# Interface replacements in an antibody Fv against ribosomal protein uS17

The starting design was an antibody Fv modelled against bacterial uS17, a protein of the small ribosomal subunit. All structures and binding outcomes described here came from computation, not experiment.

Target: METKRKQMTCLVVSDKMEKSRVVAHDRKKPHPLYGKYVKIRKKYMIHDENNESRKGDTVLIEESRPLSKNKRWTLVKVVTKAE

Starting design: VH: QVQLVQSGAEVKKPGASVKVSCKGSGYTSTSYIVHWVRQAPGQRLEWIGEIAIKSGNAKYNQKFKGRVTLTVDISASTAYMELSSLRSEDTAVYYCARRKYAGGSEYGFMIWGQGTLVTVSS VL: DVVMTQSPLSLPVTPGEPASISCRSSQSLQDILGDNDLNWYLQKPGQSPQLLIYGASNRVSGVPDRFSGSGSGTDFTLKISRVEAEDVGVYYCMQDLDKPYTFGQGTKVEIK

Structure prediction before any mutation:
Amino acid sequence: METKRKQMTCLVVSDKMEKSRVVAHDRKKPHPLYGKYVKIRKKYMIHDENNESRKGDTVLIEESRPLSKNKRWTLVKVVTKAE
Amino acid sequence: QVQLVQSGAEVKKPGASVKVSCKGSGYTSTSYIVHWVRQAPGQRLEWIGEIAIKSGNAKYNQKFKGRVTLTVDISASTAYMELSSLRSEDTAVYYCARRKYAGGSEYGFMIWGQGTLVTVSS
Amino acid sequence: DVVMTQSPLSLPVTPGEPASISCRSSQSLQDILGDNDLNWYLQKPGQSPQLLIYGASNRVSGVPDRFSGSGSGTDFTLKISRVEAEDVGVYYCMQDLDKPYTFGQGTKVEIK
Repeated sequence: METKRKQMTCLVVSDKMEKSRVVAHDRKKPHPLYGKYVKIRKKYMIHDENNESRKGDTVLIEESRPLSKNKRWTLVKVVTKAE
Repeated sequence: QVQLVQSGAEVKKPGASVKVSCKGSGYTSTSYIVHWVRQAPGQRLEWIGEIAIKSGNAKYNQKFKGRVTLTVDISASTAYMELSSLRSEDTAVYYCARRKYAGGSEYGFMIWGQGTLVTVSS
Repeated sequence: DVVMTQSPLSLPVTPGEPASISCRSSQSLQDILGDNDLNWYLQKPGQSPQLLIYGASNRVSGVPDRFSGSGSGTDFTLKISRVEAEDVGVYYCMQDLDKPYTFGQGTKVEIK
């Protein structure tokens, strides 16, 4: 049967490593006291087997089985290239 | 085991182009990035750019924008650097290099080609 | 571009003495993972550069333990506890935090 895998859209913030990227997922959340939104950024290490993505790209990532100690996500596609 | 072997020395006139090759060998997959670095006589090392072998995705130092083209031939495990509109200040040894992946640790440039001397003279 | 500045640029040493090379960057080299993206290379005469230290302080396998790297942020140091004749050459620091990656001017280490 088909398994639902969690996906999300992230910004690539590091492309130094081969086959790996660091991405950031930003969301906004109302501040409990001030009524303004605050940005919450969470970072993930993702697998990019063919080194397709670059710093500044917006990418779609998908949850996967652990590929290494801190790498539980895989690049699905580059949504928007930087520049 | 993993090696980068570069094409031989070249002598060029100003205004010409040069294309340096960098062939990878050993038990390395094609999922790696080749970096290009040059060193003019008595000068510091200078990063030119990089190219992902499998995807062909390249990134350039702006200093060389419009004069440098990085390409790949995946079937030959070979990366190329072409520098056009050559000037005397482009006289340098040109290196290809790559990182080594090691258990989540990021290495600097661990593997270097032997260098290709490009001489630009009238 | 991140500017890398080494000192000294020339370092004559007597064999068996320690040597210390400084590298300063124009901005912090601490990356998004908290690591310092600073590397040290030795280029022996007539050879390609060889990597000695990555991540400011991590010695490459096979590099003698007389080499050590330290520092963080903008200030980094390479130390050789007891210089040997085979250590002669030009030492470069390189940042790989931001592209274009940039190198220091080099420090020529030679026997006096």

Numbering is sequential along each chain. The heavy chain lay over the target loops around Glu18 and Asn51, pairing its Arg98 with target Glu18 and its Glu50 with target Arg54. Light-chain aspartates formed salt bridges with target Lys16 and Lys55, while light-chain Ile32 and Leu33 rested on target Val13 and Val22.

## Heavy-chain CDR1 and CDR2 with light-chain CDR3

The first mutant changed heavy-chain tyrosine 32, which grazed target Glu18 and Asn51, to leucine. The predicted outcome for binding was a steep decline. No reliable pose emerged, and the tyrosine's sparse contacts did not explain the loss.

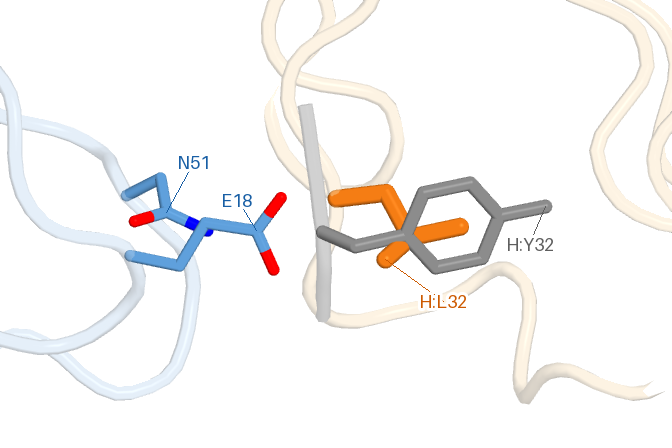
Heavy-chain tyrosine 32 (gray) to leucine (orange), with target Glu18 and Asn51 (blue). These views use one predicted model apiece and draw its polar contacts as dashes; the text follows the consensus of the predictions, so the two can differ.

Heavy-chain tyrosine 32 to asparagine was paired with light-chain aspartate 96 to glutamine; the aspartate had formed a salt bridge with target Lys16. In silico, this looked like a wash. The bridge disappeared, the pose shifted, and the asparagine's backbone hydrogen-bonded to target Glu18, perhaps in compensation.

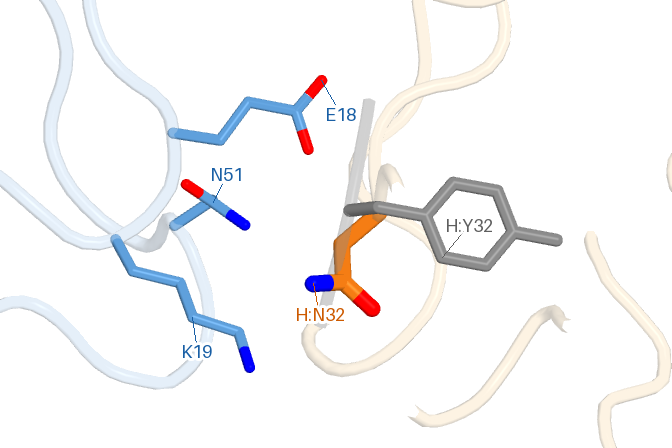
Heavy-chain tyrosine 32 to asparagine, with target Glu18, Lys19 and Asn51.

Heavy-chain lysine 59 to aspartate and light-chain aspartate 96 to glutamate altered a faint contact with target Arg54 and the same Lys16 bridge. Predicted binding seemed level with the current lead, still the starting design. The new aspartate sat near like-charged target Asp15 and the glutamate only brushed Lys16, but light-chain Asp31 gained a bridge to that lysine, possibly offsetting both.

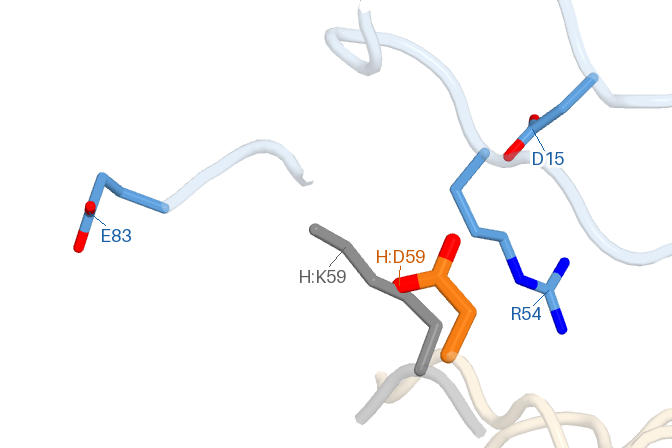
Heavy-chain lysine 59 to aspartate, with target Asp15, Arg54 and Glu83.

## Heavy-chain CDR2 and CDR3

Heavy-chain asparagine 57 to threonine accompanied heavy-chain glutamate 106 to arginine. The asparagine had hydrogen-bonded to target Glu52 and Arg54, and the glutamate had rested on target Met17. This mutant was predicted to bind more avidly and became the current lead. The threonine packed against Glu52 and Arg54, keeping the backbone bond to the latter, while the arginine covered target Lys16 and Met17. Added packing at either site may have helped.

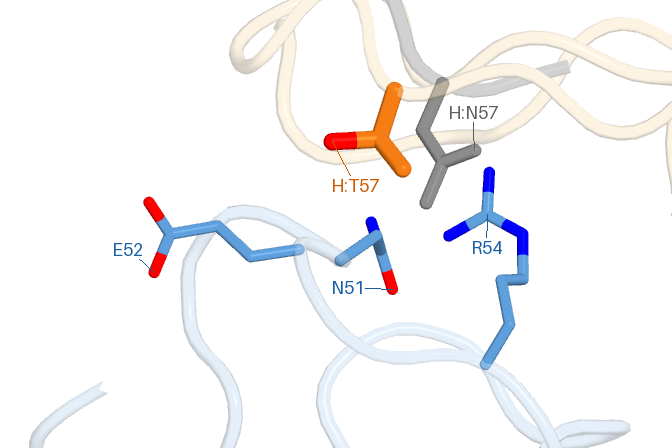
Heavy-chain asparagine 57 to threonine, with target Asn51, Glu52 and Arg54.

Heavy-chain arginine 106, lying against target Lys16 and Met17, was then changed to serine. For modelled binding, this was neutral, and the arginine stayed. Serine touched both residues too, suggesting that positive charge was unnecessary here.

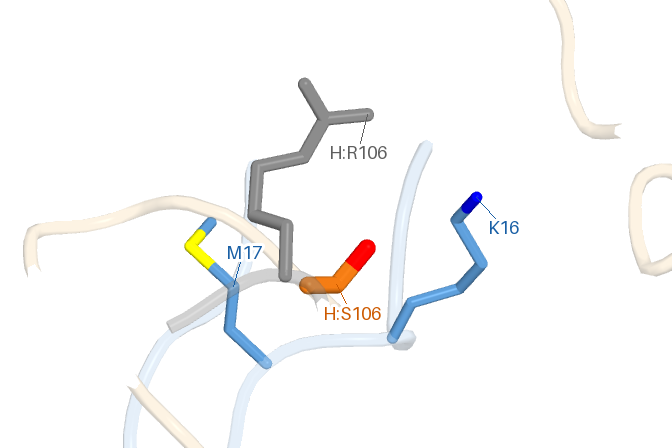
Heavy-chain arginine 106 to serine, with target Lys16 and Met17.

Heavy-chain serine 55 to glutamine came with light-chain leucine 33 to isoleucine. The serine had hydrogen-bonded to the backbone of target Asn50, and the leucine had touched target Val22. The computed outcome was a decline in binding. Both newcomers kept their packing, but glutamine lost the hydrogen bond, a plausible though unisolated cause.

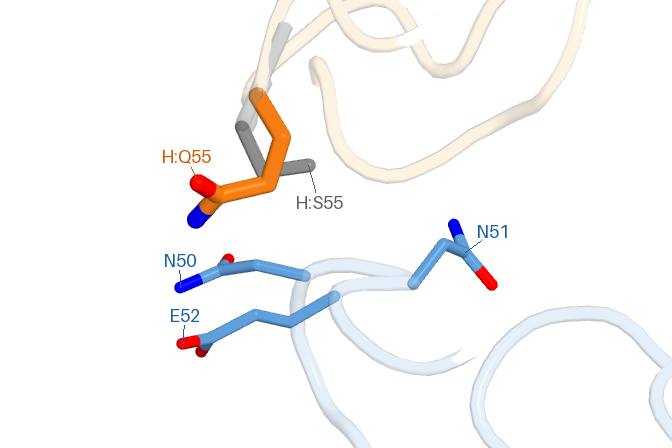
Heavy-chain serine 55 to glutamine, with target Asn50, Asn51 and Glu52.

## Light-chain CDR3 and the heavy-chain loops

Light-chain leucine 97, whose backbone hydrogen-bonded to target Lys55, was changed to glutamate. In silico, it looked no better or worse and was not kept. A salt bridge to Lys55 replaced the backbone bond, perhaps an even trade.

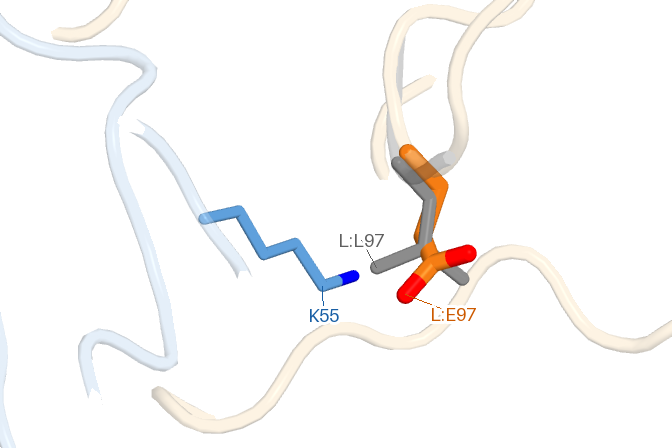
Light-chain leucine 97 to glutamate, with target Lys55.

Heavy-chain tyrosine 32 to arginine and heavy-chain alanine 52 to asparagine altered two neighbours of target Asn51, which the tyrosine had grazed and the alanine had packed against. Predicted binding seemed far weaker than for the current lead. The mutant could not be placed reliably, leaving the cause unresolved.

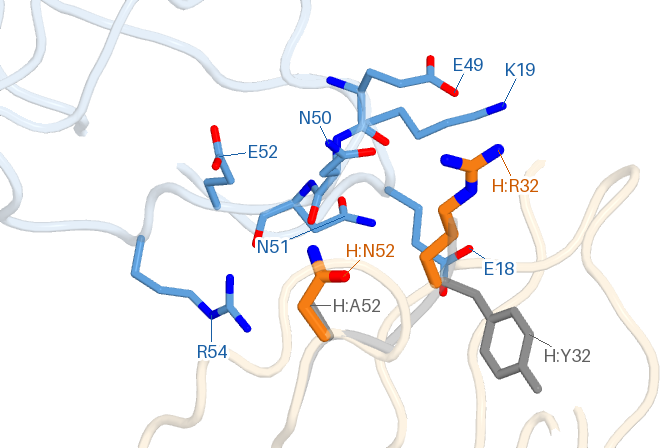
Heavy-chain alanine 52 to asparagine and tyrosine 32 to arginine, laid onto the earlier pose, with target residues including Glu18 and Asn51.

Heavy-chain arginine 106 to tyrosine was combined with light-chain tyrosine 101 to phenylalanine. The arginine had covered target Lys16 and Met17; the original tyrosine had skimmed target Asp15. The mutant was expected to bind less avidly than the current lead. The new tyrosine lay on target Glu18 and Lys19 instead, and the phenylalanine brushed Lys16. Heavy-chain Ser31 lost contacts, so the rearrangement may have been costly.

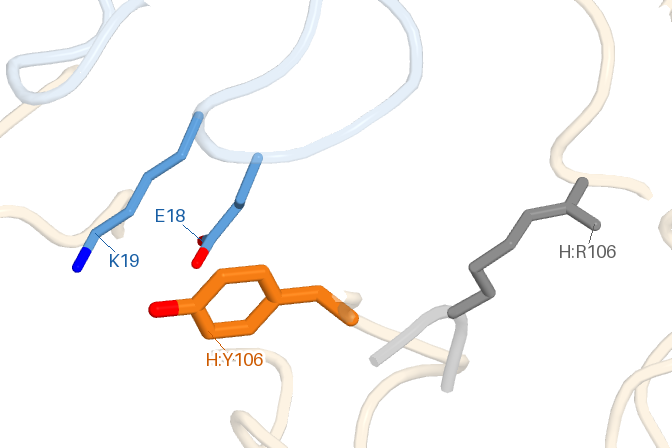
Heavy-chain arginine 106 to tyrosine, with the old binder laid onto the new pose beside target Glu18 and Lys19.

Light-chain leucine 97 to isoleucine revisited the backbone bond to target Lys55. For predicted binding, it was neutral, and leucine stayed. Isoleucine scarcely reached Lys55, suggesting that the bond contributed little.

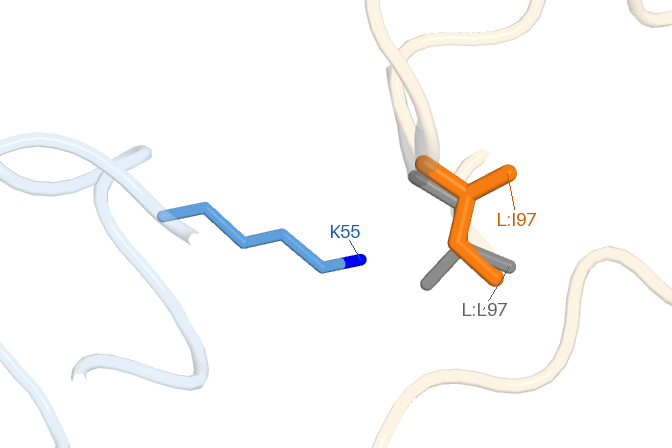
Light-chain leucine 97 to isoleucine, with target Lys55.

Light-chain tyrosine 101, in marginal contact with target Asp15, was changed to glycine. Modelled binding declined. Glycine made no lasting contact, and heavy-chain Arg99 and light-chain Asp96 stopped packing against target Lys16. The ring may have supported these residues.

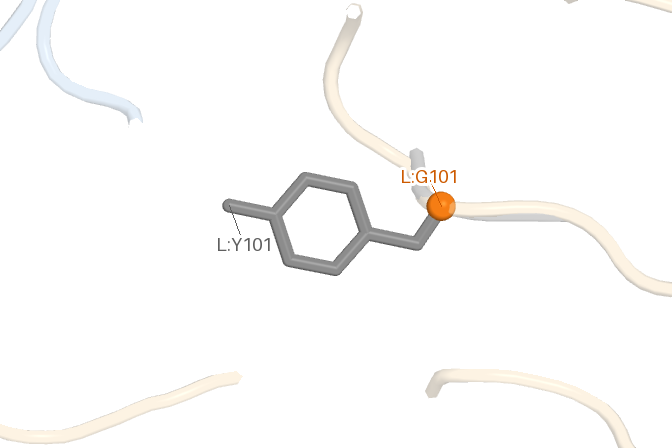
Light-chain tyrosine 101 to glycine, with the old binder laid onto the new pose and no target residue close enough to draw.

Heavy-chain serine 55 to threonine and light-chain tyrosine 101 to asparagine altered the residues that had bonded to target Asn50 and skimmed target Asp15. In silico, this looked like a major downgrade. No dependable pose was found, and either replacement could have been responsible.

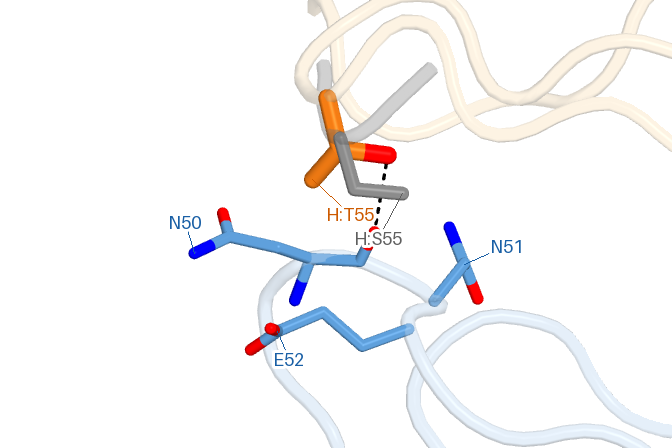
Heavy-chain serine 55 to threonine, with target Asn50, Asn51 and Glu52.

## Around target Lys16, Met17 and Arg54

Heavy-chain serine 105, which lightly touched target Met17, was changed to threonine. Predicted binding seemed stronger, and this mutant became the current lead. The threonine's own contact stayed faint and did not explain the gain. Among gains and losses elsewhere, heavy-chain Tyr101 met Met17, heavy-chain Thr57 added a hydrogen bond to target Arg54, and light-chain Asp31 bridged to target Lys16. The branched side chain may have adjusted the loop.

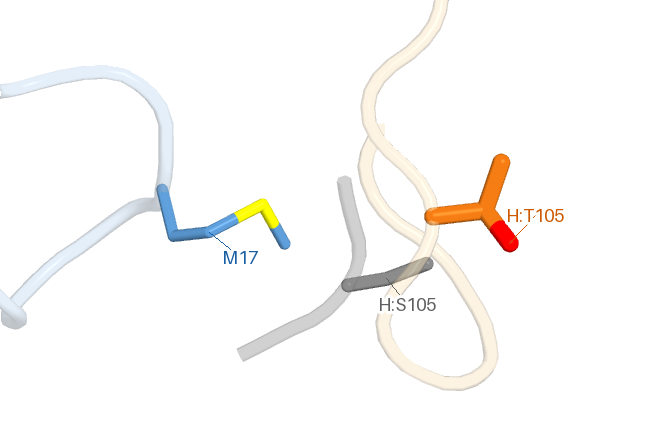
Heavy-chain serine 105 to threonine, with target Met17.

Heavy-chain alanine 58 to glutamine accompanied heavy-chain lysine 59 to tryptophan. The alanine had grazed target Arg54 and Lys81, and the lysine had hydrogen-bonded to the backbone of target Glu83. The mutant was predicted to bind far less avidly. Glutamine found no steady partner, while tryptophan lay against Arg54. Heavy-chain Thr57 lost a hydrogen bond to Arg54, possibly through crowding.

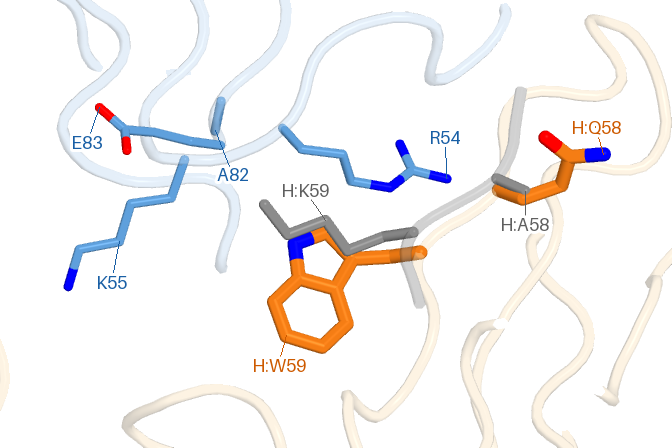
Heavy-chain lysine 59 to tryptophan and alanine 58 to glutamine, with target Arg54, Lys55, Ala82 and Glu83.

Light-chain aspartate 35, then salt-bridged to target Lys16, was changed to lysine. For computed binding, this was severely detrimental. No reliable pose remained, probably because the charge reversal turned attraction into repulsion.

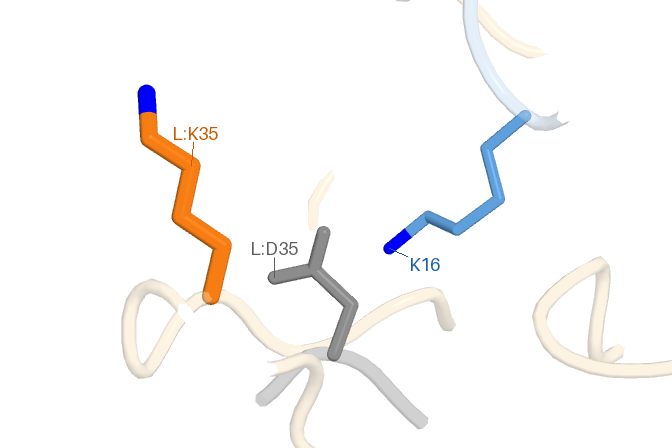
Light-chain aspartate 35 to lysine, with target Lys16.

Light-chain leucine 97 to aspartate came with light-chain lysine 99 to arginine. The leucine by then only brushed target Lys55, and the lysine bridged to target Asp15 near like-charged Arg54. The predicted outcome was improved binding, and both replacements entered the current lead. The aspartate made a backbone hydrogen bond and a salt bridge to Lys55; the arginine kept the Asp15 bridge and added packing against Arg54. Heavy-chain Lys59 also gained a bridge to target Asp57. Any of these could have contributed.

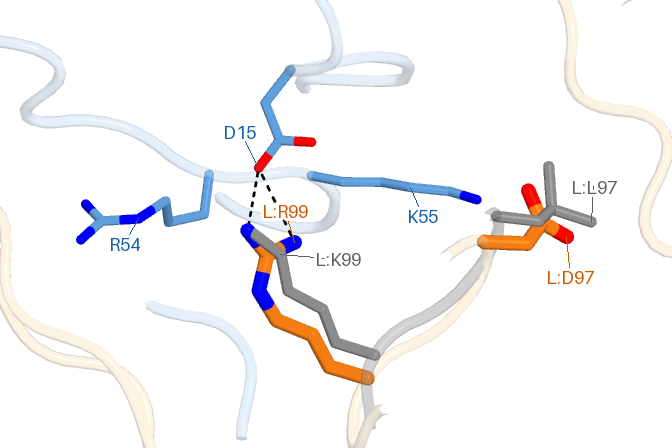
Light-chain lysine 99 to arginine and leucine 97 to aspartate, with target Asp15, Arg54 and Lys55.

Heavy-chain lysine 59 to leucine and light-chain arginine 99 to tyrosine altered the salt-bridge partners of target Asp57 and Asp15. Modelled binding seemed far weaker than for the current lead. Leucine still packed against target Arg54, and tyrosine hydrogen-bonded to Asp15 and Arg54. These contacts apparently could not make up for losing both bridges and the bonds from heavy-chain Thr57 to Arg54.

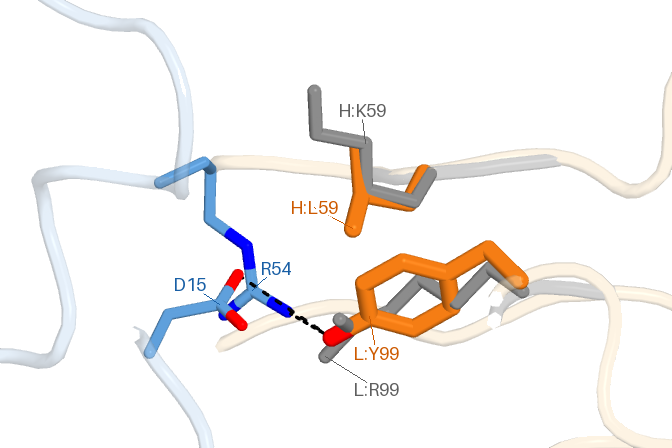
Light-chain arginine 99 to tyrosine and heavy-chain lysine 59 to leucine, with the old binder laid onto the new pose beside target Asp15 and Arg54.

## The whole interface

The best design carried heavy-chain Thr57, Thr105 and Arg106 with light-chain Asp97 and Arg99. It was predicted to bind far better than the starting design, with moderate confidence in the modelled interface.

Final design: VH: QVQLVQSGAEVKKPGASVKVSCKGSGYTSTSYIVHWVRQAPGQRLEWIGEIAIKSGTAKYNQKFKGRVTLTVDISASTAYMELSSLRSEDTAVYYCARRKYAGGTRYGFMIWGQGTLVTVSS VL: DVVMTQSPLSLPVTPGEPASISCRSSQSLQDILGDNDLNWYLQKPGQSPQLLIYGASNRVSGVPDRFSGSGSGTDFTLKISRVEAEDVGVYYCMQDDDRPYTFGQGTKVEIK

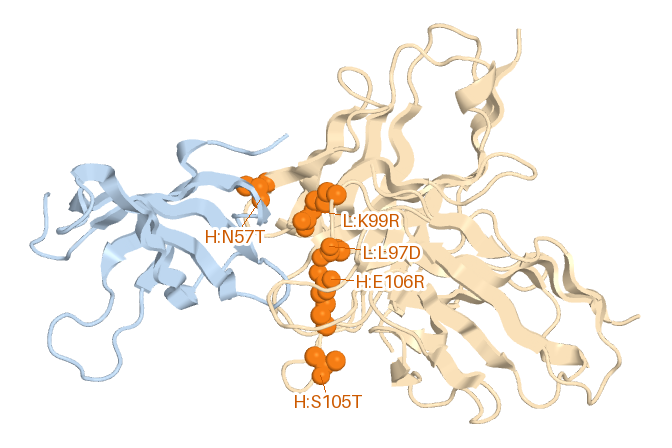
The final complex, with the target pale blue, the binder pale orange and side chains differing from the start as orange spheres.

The predictions favored complementary charges: light-chain aspartates 31, 35 and 37 around target Lys16, light-chain aspartates 97 and 98 at target Lys55, and heavy-chain Glu50 at target Arg54. Basic residues at light-chain 99 and heavy-chain 59 met target Asp15 and Asp57, although an earlier design had tolerated aspartate at 59. Light-chain Ile32 and Leu33 supplied nonpolar packing.

Along target Asn50 to Arg54, the models favored compact heavy-chain residues: Ala52 and the hydrogen-bonding Ser55 and Thr57. They also preferred threonine at heavy-chain 105 and tyrosine at light-chain 101, despite little direct contact, while heavy-chain 106 accepted arginine or serine.

The clearest replacements to avoid were lysine at light-chain 35, leucine at heavy-chain 32 and glycine at light-chain 101. Larger residues at heavy-chain 55 and hydrophobic ones at heavy-chain 59 were also disfavored, though only tested alongside other replacements.